Engineer: The target is an archaeal restriction endonuclease type IV Mrr domain-containing protein, possibly just one domain of it: MPMKKNFDIIYPEKEFGEGCDIVAVNRKIVYLVEFKKCNLSISDANKAARQIKLTEEKLIVNNKIPDNNTLVRIVLHDDHGGCYVYSQAQIELERRKIKRQPLSSASKLLRRLYDLYKKSCKN

The starting minibinder is: MTREEVIDKLFEAIEHADTEGFNYYYRLGRKLGLITFESLKRAVEEDDPHAWLVKEIGLNLDAYENQ

Here is the predicted structure of the unmutated complex.
């Protein structure tokens, strides 16, 4: 029987004063997730990449990432009607190994992280 | 245990980068006759987030074909 796996949740803005919106980490994998409402421009992609890179650096300095973890970088965006993803934004995210994930097709884990982030904002 | 529950556990294992959990539930699903390699491969490949994540965590699905 495999062991039950849970993620530790980090909110970089609360913990470090800056960074991407939410981090989920276990011994094997680290999710760094930036949420975007609606349109995803080149400027949004560049900002998300900067926030994710900053967060990676903060996690390392604070010993929050074990060696040999897989880092998974995601921009999770609301894709309801009328929202656009510019092709150059997608290209830029891919170049930096950041997955562009529409909310409508997000995994159960990503939907849970989105819900946790929204709850953290309603305080 | 149902086929849906096996697939859910396999997807959860992928999301956690839990190769040992994936092996366990794959073997269990095969033993109980709930999945085949082909049905699992199709389920993963038709679900873009998991198809992508399988590659990121280095899980080789084709290694399960002969088990």
């Amino acid at each position: 029987m495999p062991m039950k796996k849970n993620f530790d949740i980090i909110y970089p803005e609360k913990e470090f004063g800056e960074g991407c919106d939410i981090v989920a980490v276990n011994r094997k994998i680290v999710y760094l997730v930036e949420f975007k409402k609606c349109n995803l421009s080149i400027s949004d992609a560049n900002k998300a990449a900067r926030q994710i890179k900053l967060t990676e650096e903060k996690l390392i300095v604070n010993n929050k990432i074990p060696d040999n973890n897989t880092l998974v970088r995601i921009v999770l965006h609301d894709d309801h009607g009328g929202c656009y993803v510019y092709s150059q934004a997608q290209i830029e995210l891919e170049r930096r190994k950041i997955k562009r994930q529409p909310l409508s097709s997000a995994s159960k884990l990503l939907r849970r992280l989105y819900d946790l982030y929204k709850k953290s904002c309603k305080n | 245990m149902t086929r849906e529950e096996v697939i859910d556990k396999l997807f959860e294992a992928i999301e956690h980068a839990d190769t040992e959990g994936f092996n366990y539930y794959y073997r269990l699903g095969r033993k109980l006759g709930l999945i085949t390699f082909e049905s699992l491969k199709r389920a993963v490949e038709e679900d873009d987030p998991h198809a992508w994540l399988v590659k990121e965590i280095g899980l080789n699905l084709d290694a399960y074909e002969n088990q």

Analyst: Every structure and outcome here is a computed prediction, not a measurement.

Engineer: Suppose the binder gets W to E at position 52. What happens to binding?

Analyst: Predicted binding drops sharply. The binder's W52 rests against the target's V72 and K99, and with glutamate no reliable complex emerges. The broad ring probably covers valine and lysine's hydrocarbon stem in a way a small charged group cannot.

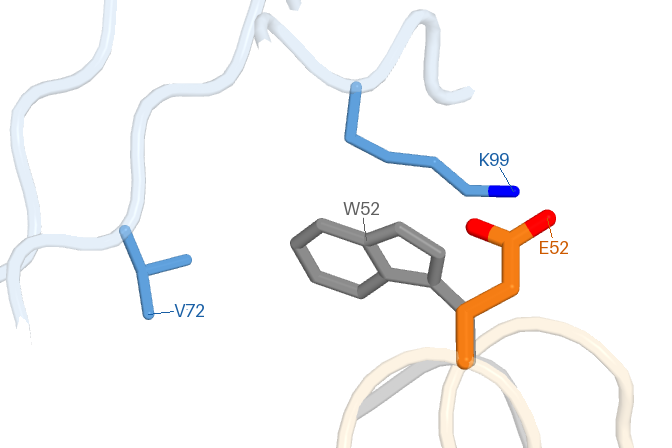
W to E at position 52, overlaid on the earlier pose near V72 and K99, with the old side chain gray, the new orange and target residues blue. Here and below, any dashes link polar atoms that lie close in one sampled model; the description keeps to bonds found in a majority of the models.

Engineer: With E to Q at position 56, would binding get stronger?

Analyst: Yes, it is predicted to strengthen, and this variant becomes the incumbent. The edit removes a negative charge, but either residue only grazes the target's T70, so the contacts don't explain the gain.

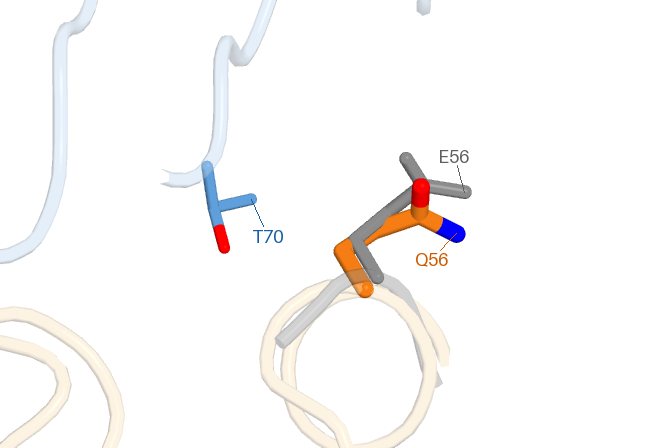
E to Q at position 56, beside the target's T70.

Engineer: Does I to M at position 57 leave binding better or worse?

Analyst: Much worse, with no dependable pose predicted. I57 only brushes the target's I29 and T70, so its branched shape may matter more for supporting the binder's own fold.

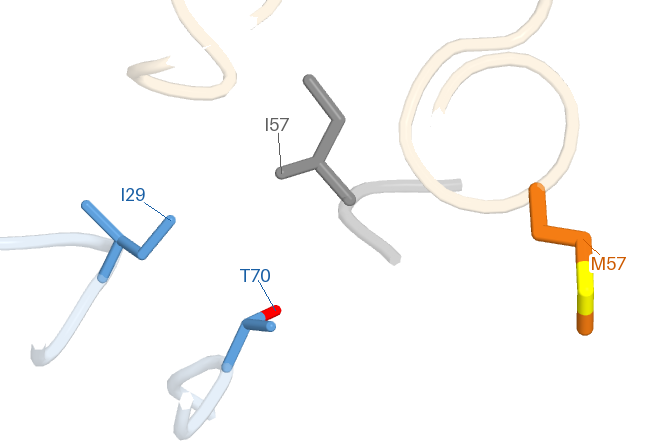
I to M at position 57, overlaid on the earlier pose near the target's I29 and T70.

Engineer: True or false: E to S at position 4 with P to F at position 49 changes binding very little.

Analyst: False; predicted binding improves, and both edits carry forward. Proline only skims the target's Q101 and S105, whereas phenylalanine settles against I74, Q101, S107 and L110. Position 4 has no lasting contact either way, and the binder's E12 picks up the target's M3. Covering a partly hydrophobic patch is the likely benefit, though the edits aren't separated.

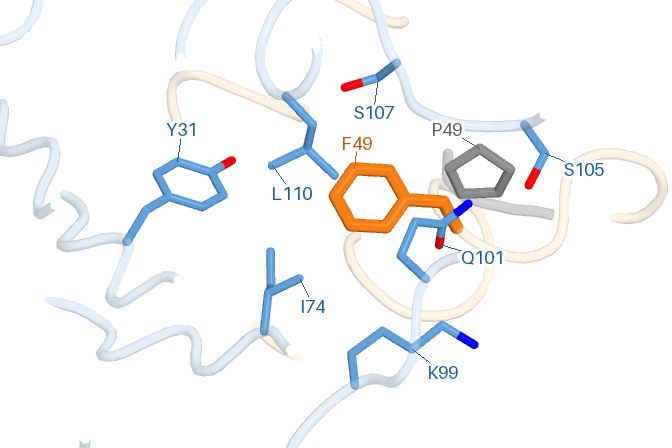
P to F at position 49, with target residues including I74, Q101, S107 and L110.

Engineer: What's the outcome of D to S at position 48 with N to D at position 60?

Analyst: No meaningful shift is predicted, so the incumbent stays. Serine gives up the salt bridge to the target's K99, while the binder's F49 gains contact with that lysine. Position 60 remains unengaged. The bridge looks dispensable here.

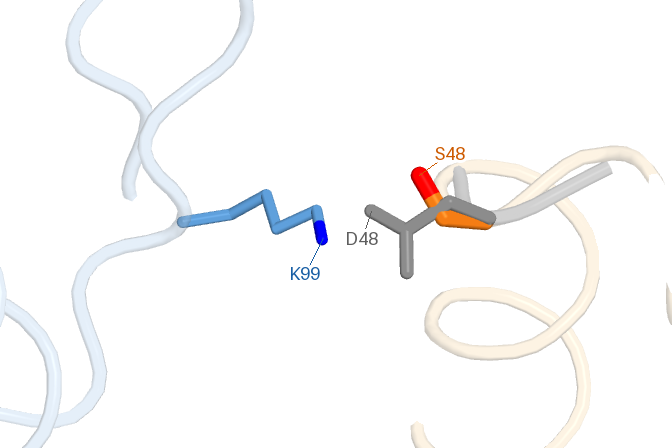
D to S at position 48, beside the target's K99.

Engineer: True or false: E to R at position 15 with D to N at position 48 binds less tightly than the incumbent.

Analyst: True, far less tightly in the prediction. Arginine keeps the backbone hydrogen bond to the target's Y31 and the contact with L109, while N48 reduces the K99 salt bridge to a hydrogen bond. Since losing that bridge was tolerated before, I suspect the positive charge near this lysine-rich surface, but neither edit is isolated.

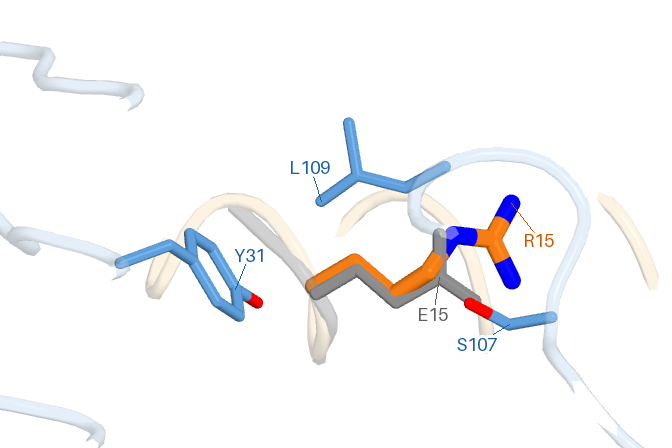
E to R at position 15, with the target's Y31, S107 and L109.

Engineer: What happens if the binder takes F to D at position 49?

Analyst: Modelled binding falls steeply. Aspartate still meets the target's Q101 and hydrogen-bonds to S107, but leaves I74 and L110. The new polar bonds apparently cannot replace that hydrophobic cover.

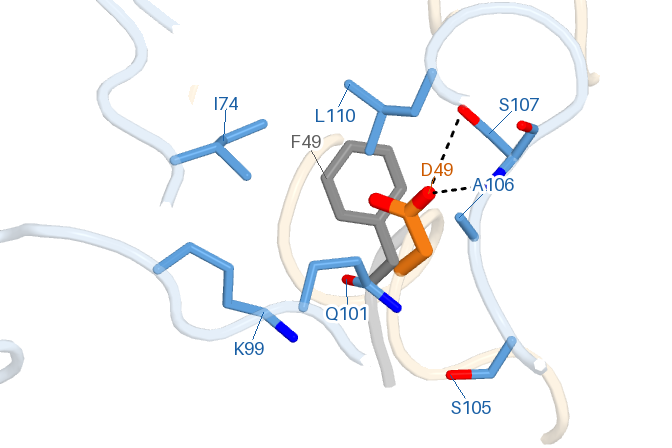
F to D at position 49, with target residues including I74, Q101, S107 and L110.

Engineer: Would E to I at position 12 with F to H at position 49 strengthen binding?

Analyst: No, it is expected to weaken greatly. I12 loses the target's M3. Histidine hydrogen-bonds to Q101 and retains L110, but misses I74 and S107. A smaller, more polar ring may be a poor substitute, although position 12 could contribute.

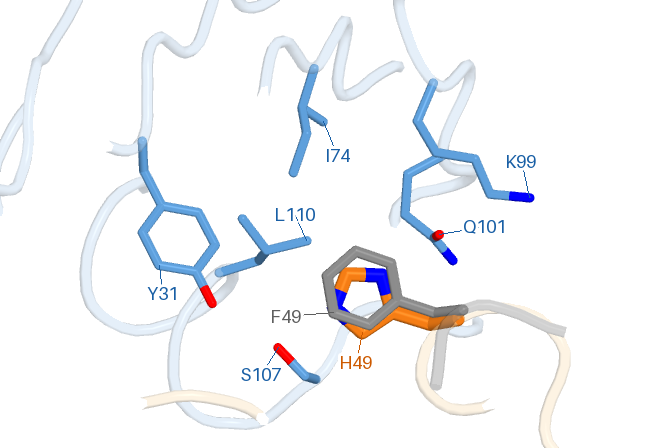
F to H at position 49, with target residues including I74, Q101 and L110.

Engineer: Is binding better or worse with K to E at position 9 and G to T at position 21?

Analyst: Better, by prediction, making this the incumbent. Neither old residue holds the target; now E9 forms a salt bridge with its K4, and T21 leans on its P2. The binder's E12 trades M3 for a bridge to K4, while E15 gains hydrogen bonds to the target's S107 and L109 backbone. Charge matching and added surface could both help.

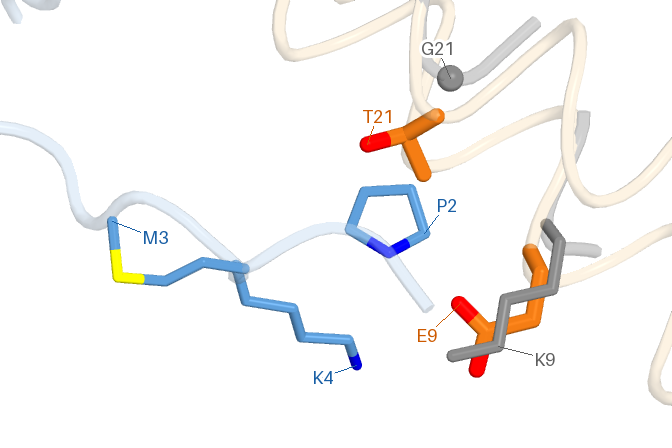
K to E at position 9 and G to T at position 21, with the target's P2, M3 and K4.

Engineer: True or false: F to S at position 49 with L to E at position 53 makes little difference.

Analyst: False; computed binding deteriorates badly. Serine replaces the ring's broad contact with a backbone hydrogen bond to the target's K99. E53 bridges to K99 instead of brushing I29, Y31 and V72, and the binder's E15 loses its new hydrogen bonds. Again, polar links seem poor compensation for hydrophobic surface.

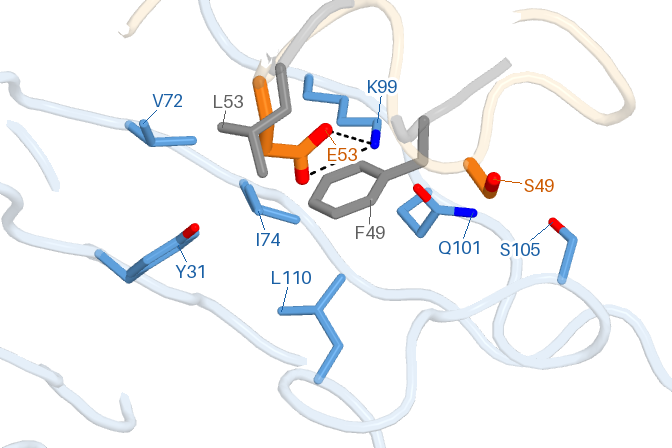
F to S at position 49 and L to E at position 53, with target residues including V72, I74 and K99.

Engineer: What comes of Y to E at position 24 with F to M at position 49?

Analyst: A predicted reduction. E24 keeps the target's P2 but loses M1. Methionine holds Q101 and L110 but not I74, K99 or S107. Both positions cover less without their rings, so either could be responsible.

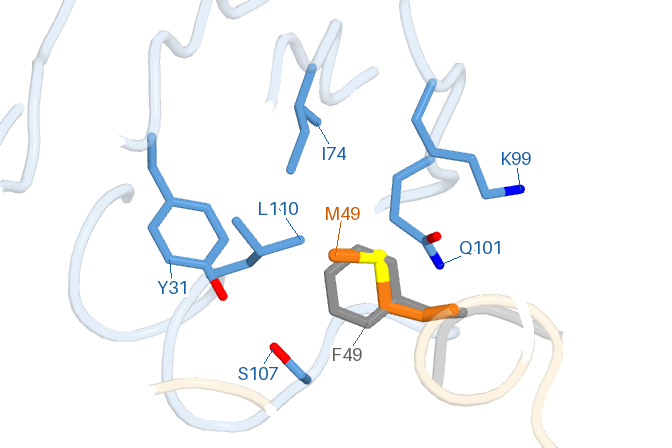
F to M at position 49, with target residues including I74, Q101 and L110.

Engineer: True or false: F to T at position 49 alone loosens binding.

Analyst: True, and the predicted loss is large. Threonine offers only a hydrogen bond to the target's Q101. The binder's L53 sits closer to Y31 and V72, evidently without making up for the missing ring.

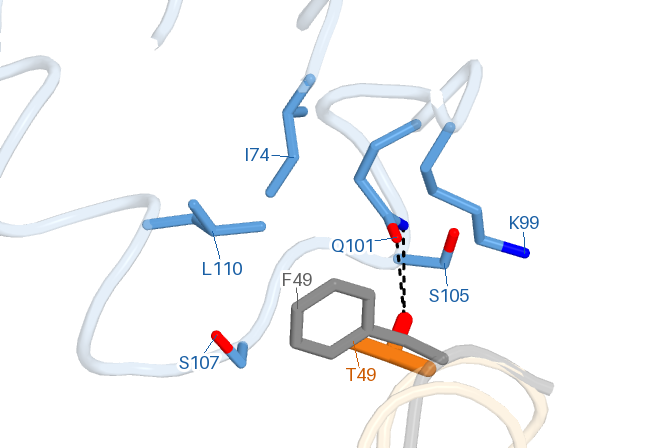
F to T at position 49, with target residues including I74, Q101 and L110.

Engineer: Suppose we combine E to N at position 15 with Y to L at position 24. What happens?

Analyst: Predicted binding decreases greatly. Asparagine, shorter and uncharged, keeps the target's Y31 and L109 but loses the hydrogen bonds to S107 and the L109 backbone. L24 misses M1. Elsewhere, the binder's D18 bridges to K5 while E9 releases K4. The cost can't be assigned to one edit.

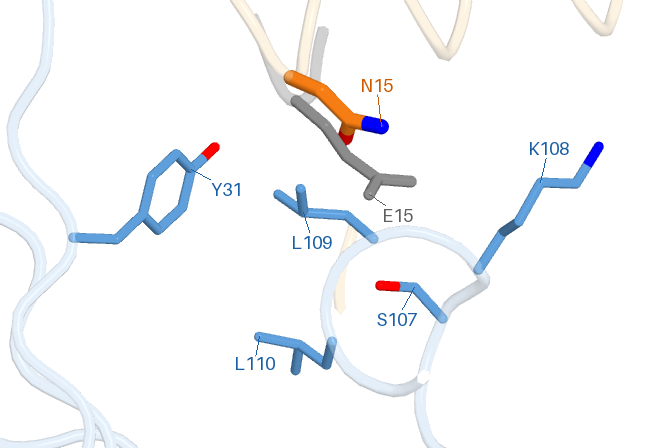
E to N at position 15, with target residues including Y31, S107 and L109.

Engineer: Would binding get stronger with E to R at position 12?

Analyst: No, the prediction is weaker binding. The salt bridge to the target's K4 disappears, and arginine finds no partner, plausibly because like charges repel. The binder's E15 also loses its hydrogen bonds to S107 and L109.

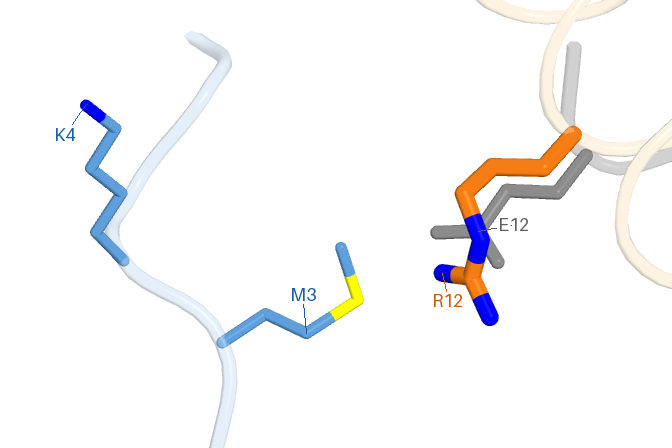
E to R at position 12, near the target's M3 and K4.

Engineer: Better or worse: E to A at position 15 with L to K at position 53?

Analyst: Far worse; the prediction yields no trustworthy complex. Alanine cannot supply glutamate's side-chain hydrogen bonds, and lysine would bring charge beside the target's I29, Y31 and V72. Either might disrupt docking.

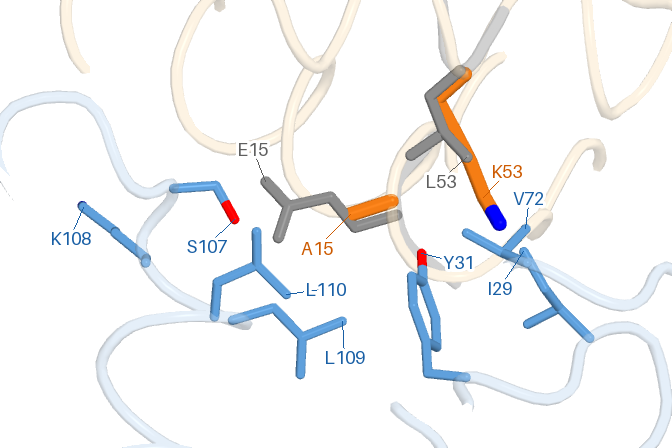
E to A at position 15 and L to K at position 53, overlaid on the earlier pose near target residues including Y31, V72 and L109.

Engineer: True or false: H to D at position 16 changes binding very little.

Analyst: True, as modelled, and the incumbent stands. Aspartate keeps the backbone hydrogen bond to the target's N26 but loses K5 and F7. The binder's E20 gains P2, while D8 releases K108. The histidine side chain seems replaceable.

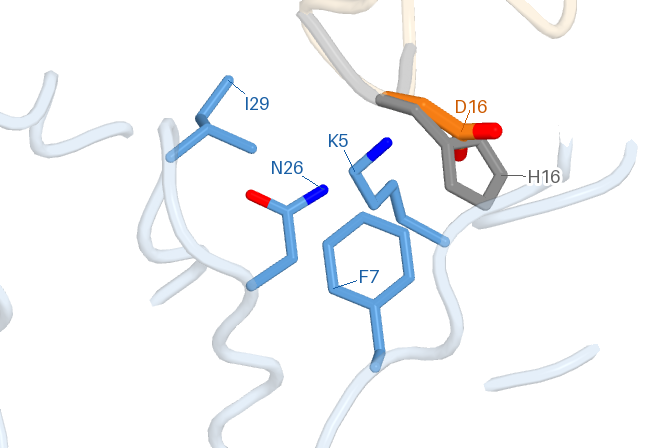
H to D at position 16, with the target's K5, F7, N26 and I29.

Engineer: What's the outcome of D to E at position 8 with E to R at position 65?

Analyst: No real predicted change, so neither edit is kept. The longer acid still pairs with the target's K108, and position 65 makes no lasting contact. The binder's E9 loses its K4 bridge without evident net cost.

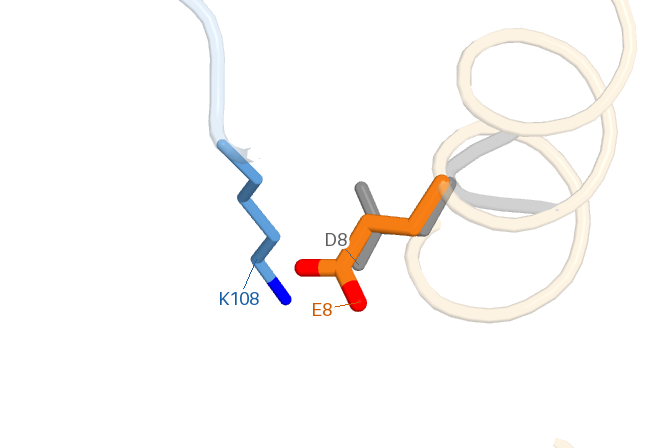
D to E at position 8, beside the target's K108.

Engineer: True or false: L to F at position 53 binds less tightly than the incumbent.

Analyst: True, according to the prediction. Phenylalanine presses against the target's I29, Y31 and V72, which leucine only brushes. But the binder's A17 loses I29, and E15 loses its hydrogen bond to L109. The extra bulk may nudge the neighboring helix out of place.

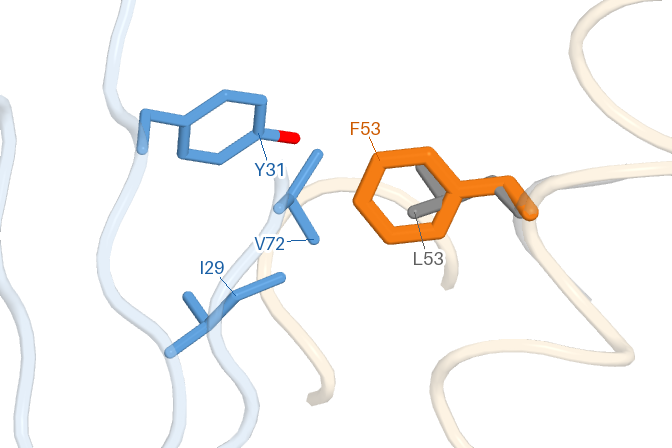
L to F at position 53, with the target's I29, Y31 and V72.

Engineer: What happens with E to L at position 12 and E to I at position 15?

Analyst: Expected binding falls sharply. L12 gives up the bridge to the target's K4. I15 touches F7 and L109 and keeps the backbone bond to Y31, but cannot make glutamate's hydrogen bonds to S107 and L109. Hydrophobic contact seems an inadequate exchange for these acids.

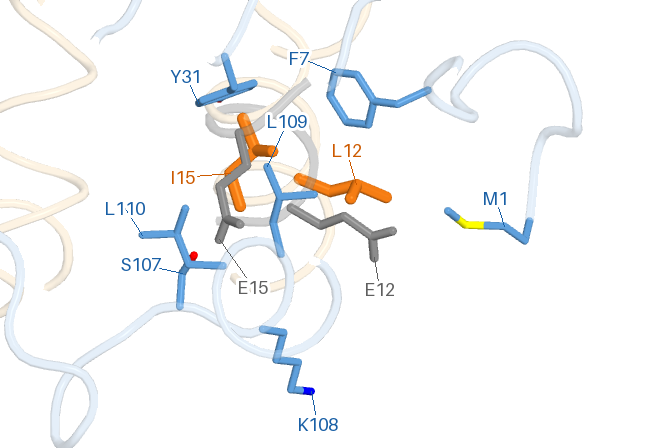
E to I at position 15 and E to L at position 12, with target residues including F7, Y31, S107 and L109.

Engineer: Which design is best overall, and what does this target want?

Analyst: The incumbent, carrying S4, E9, T21, F49 and Q56, has a confidently modelled interface and is predicted to bind far better than the start: MTRSEVIDELFEAIEHADTETFNYYYRLGRKLGLITFESLKRAVEEDDFHAWLVKQIGLNLDAYENQ

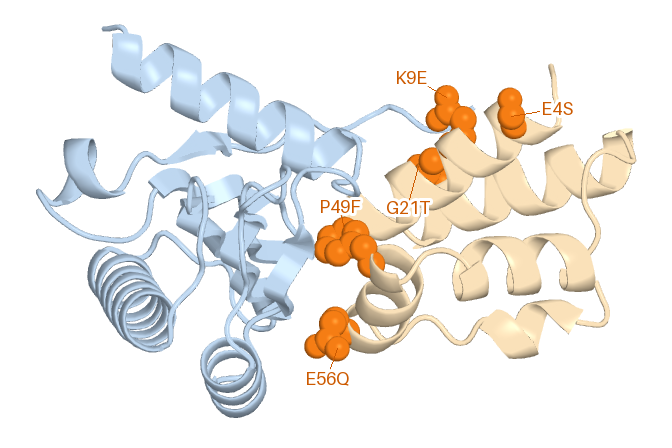
The final complex, target pale blue and binder pale orange, with side chains differing from the start as orange spheres.

Analyst: The predictions favor large aromatics on the binder's fourth helix: F49 over the target's I74, Q101 and L110, and W52 over V72 and K99. Nearby, they favor L53, I57 and neutral Q56.

On the first helix they favor acids: position 8 facing the target's K108, positions 9 and 12 facing K4, and E15 reaching S107 and the L109 backbone, although position 15 never changes alone. The binder's T21 and Y24 cover the target's N-terminus, with their separate contributions uncertain. Positions 16 and 48 appear more forgiving.

They argue against small or polar replacements for F49 and W52, positive charge at 12 and probably 15, and extra bulk at 53, even when the edit adds contacts.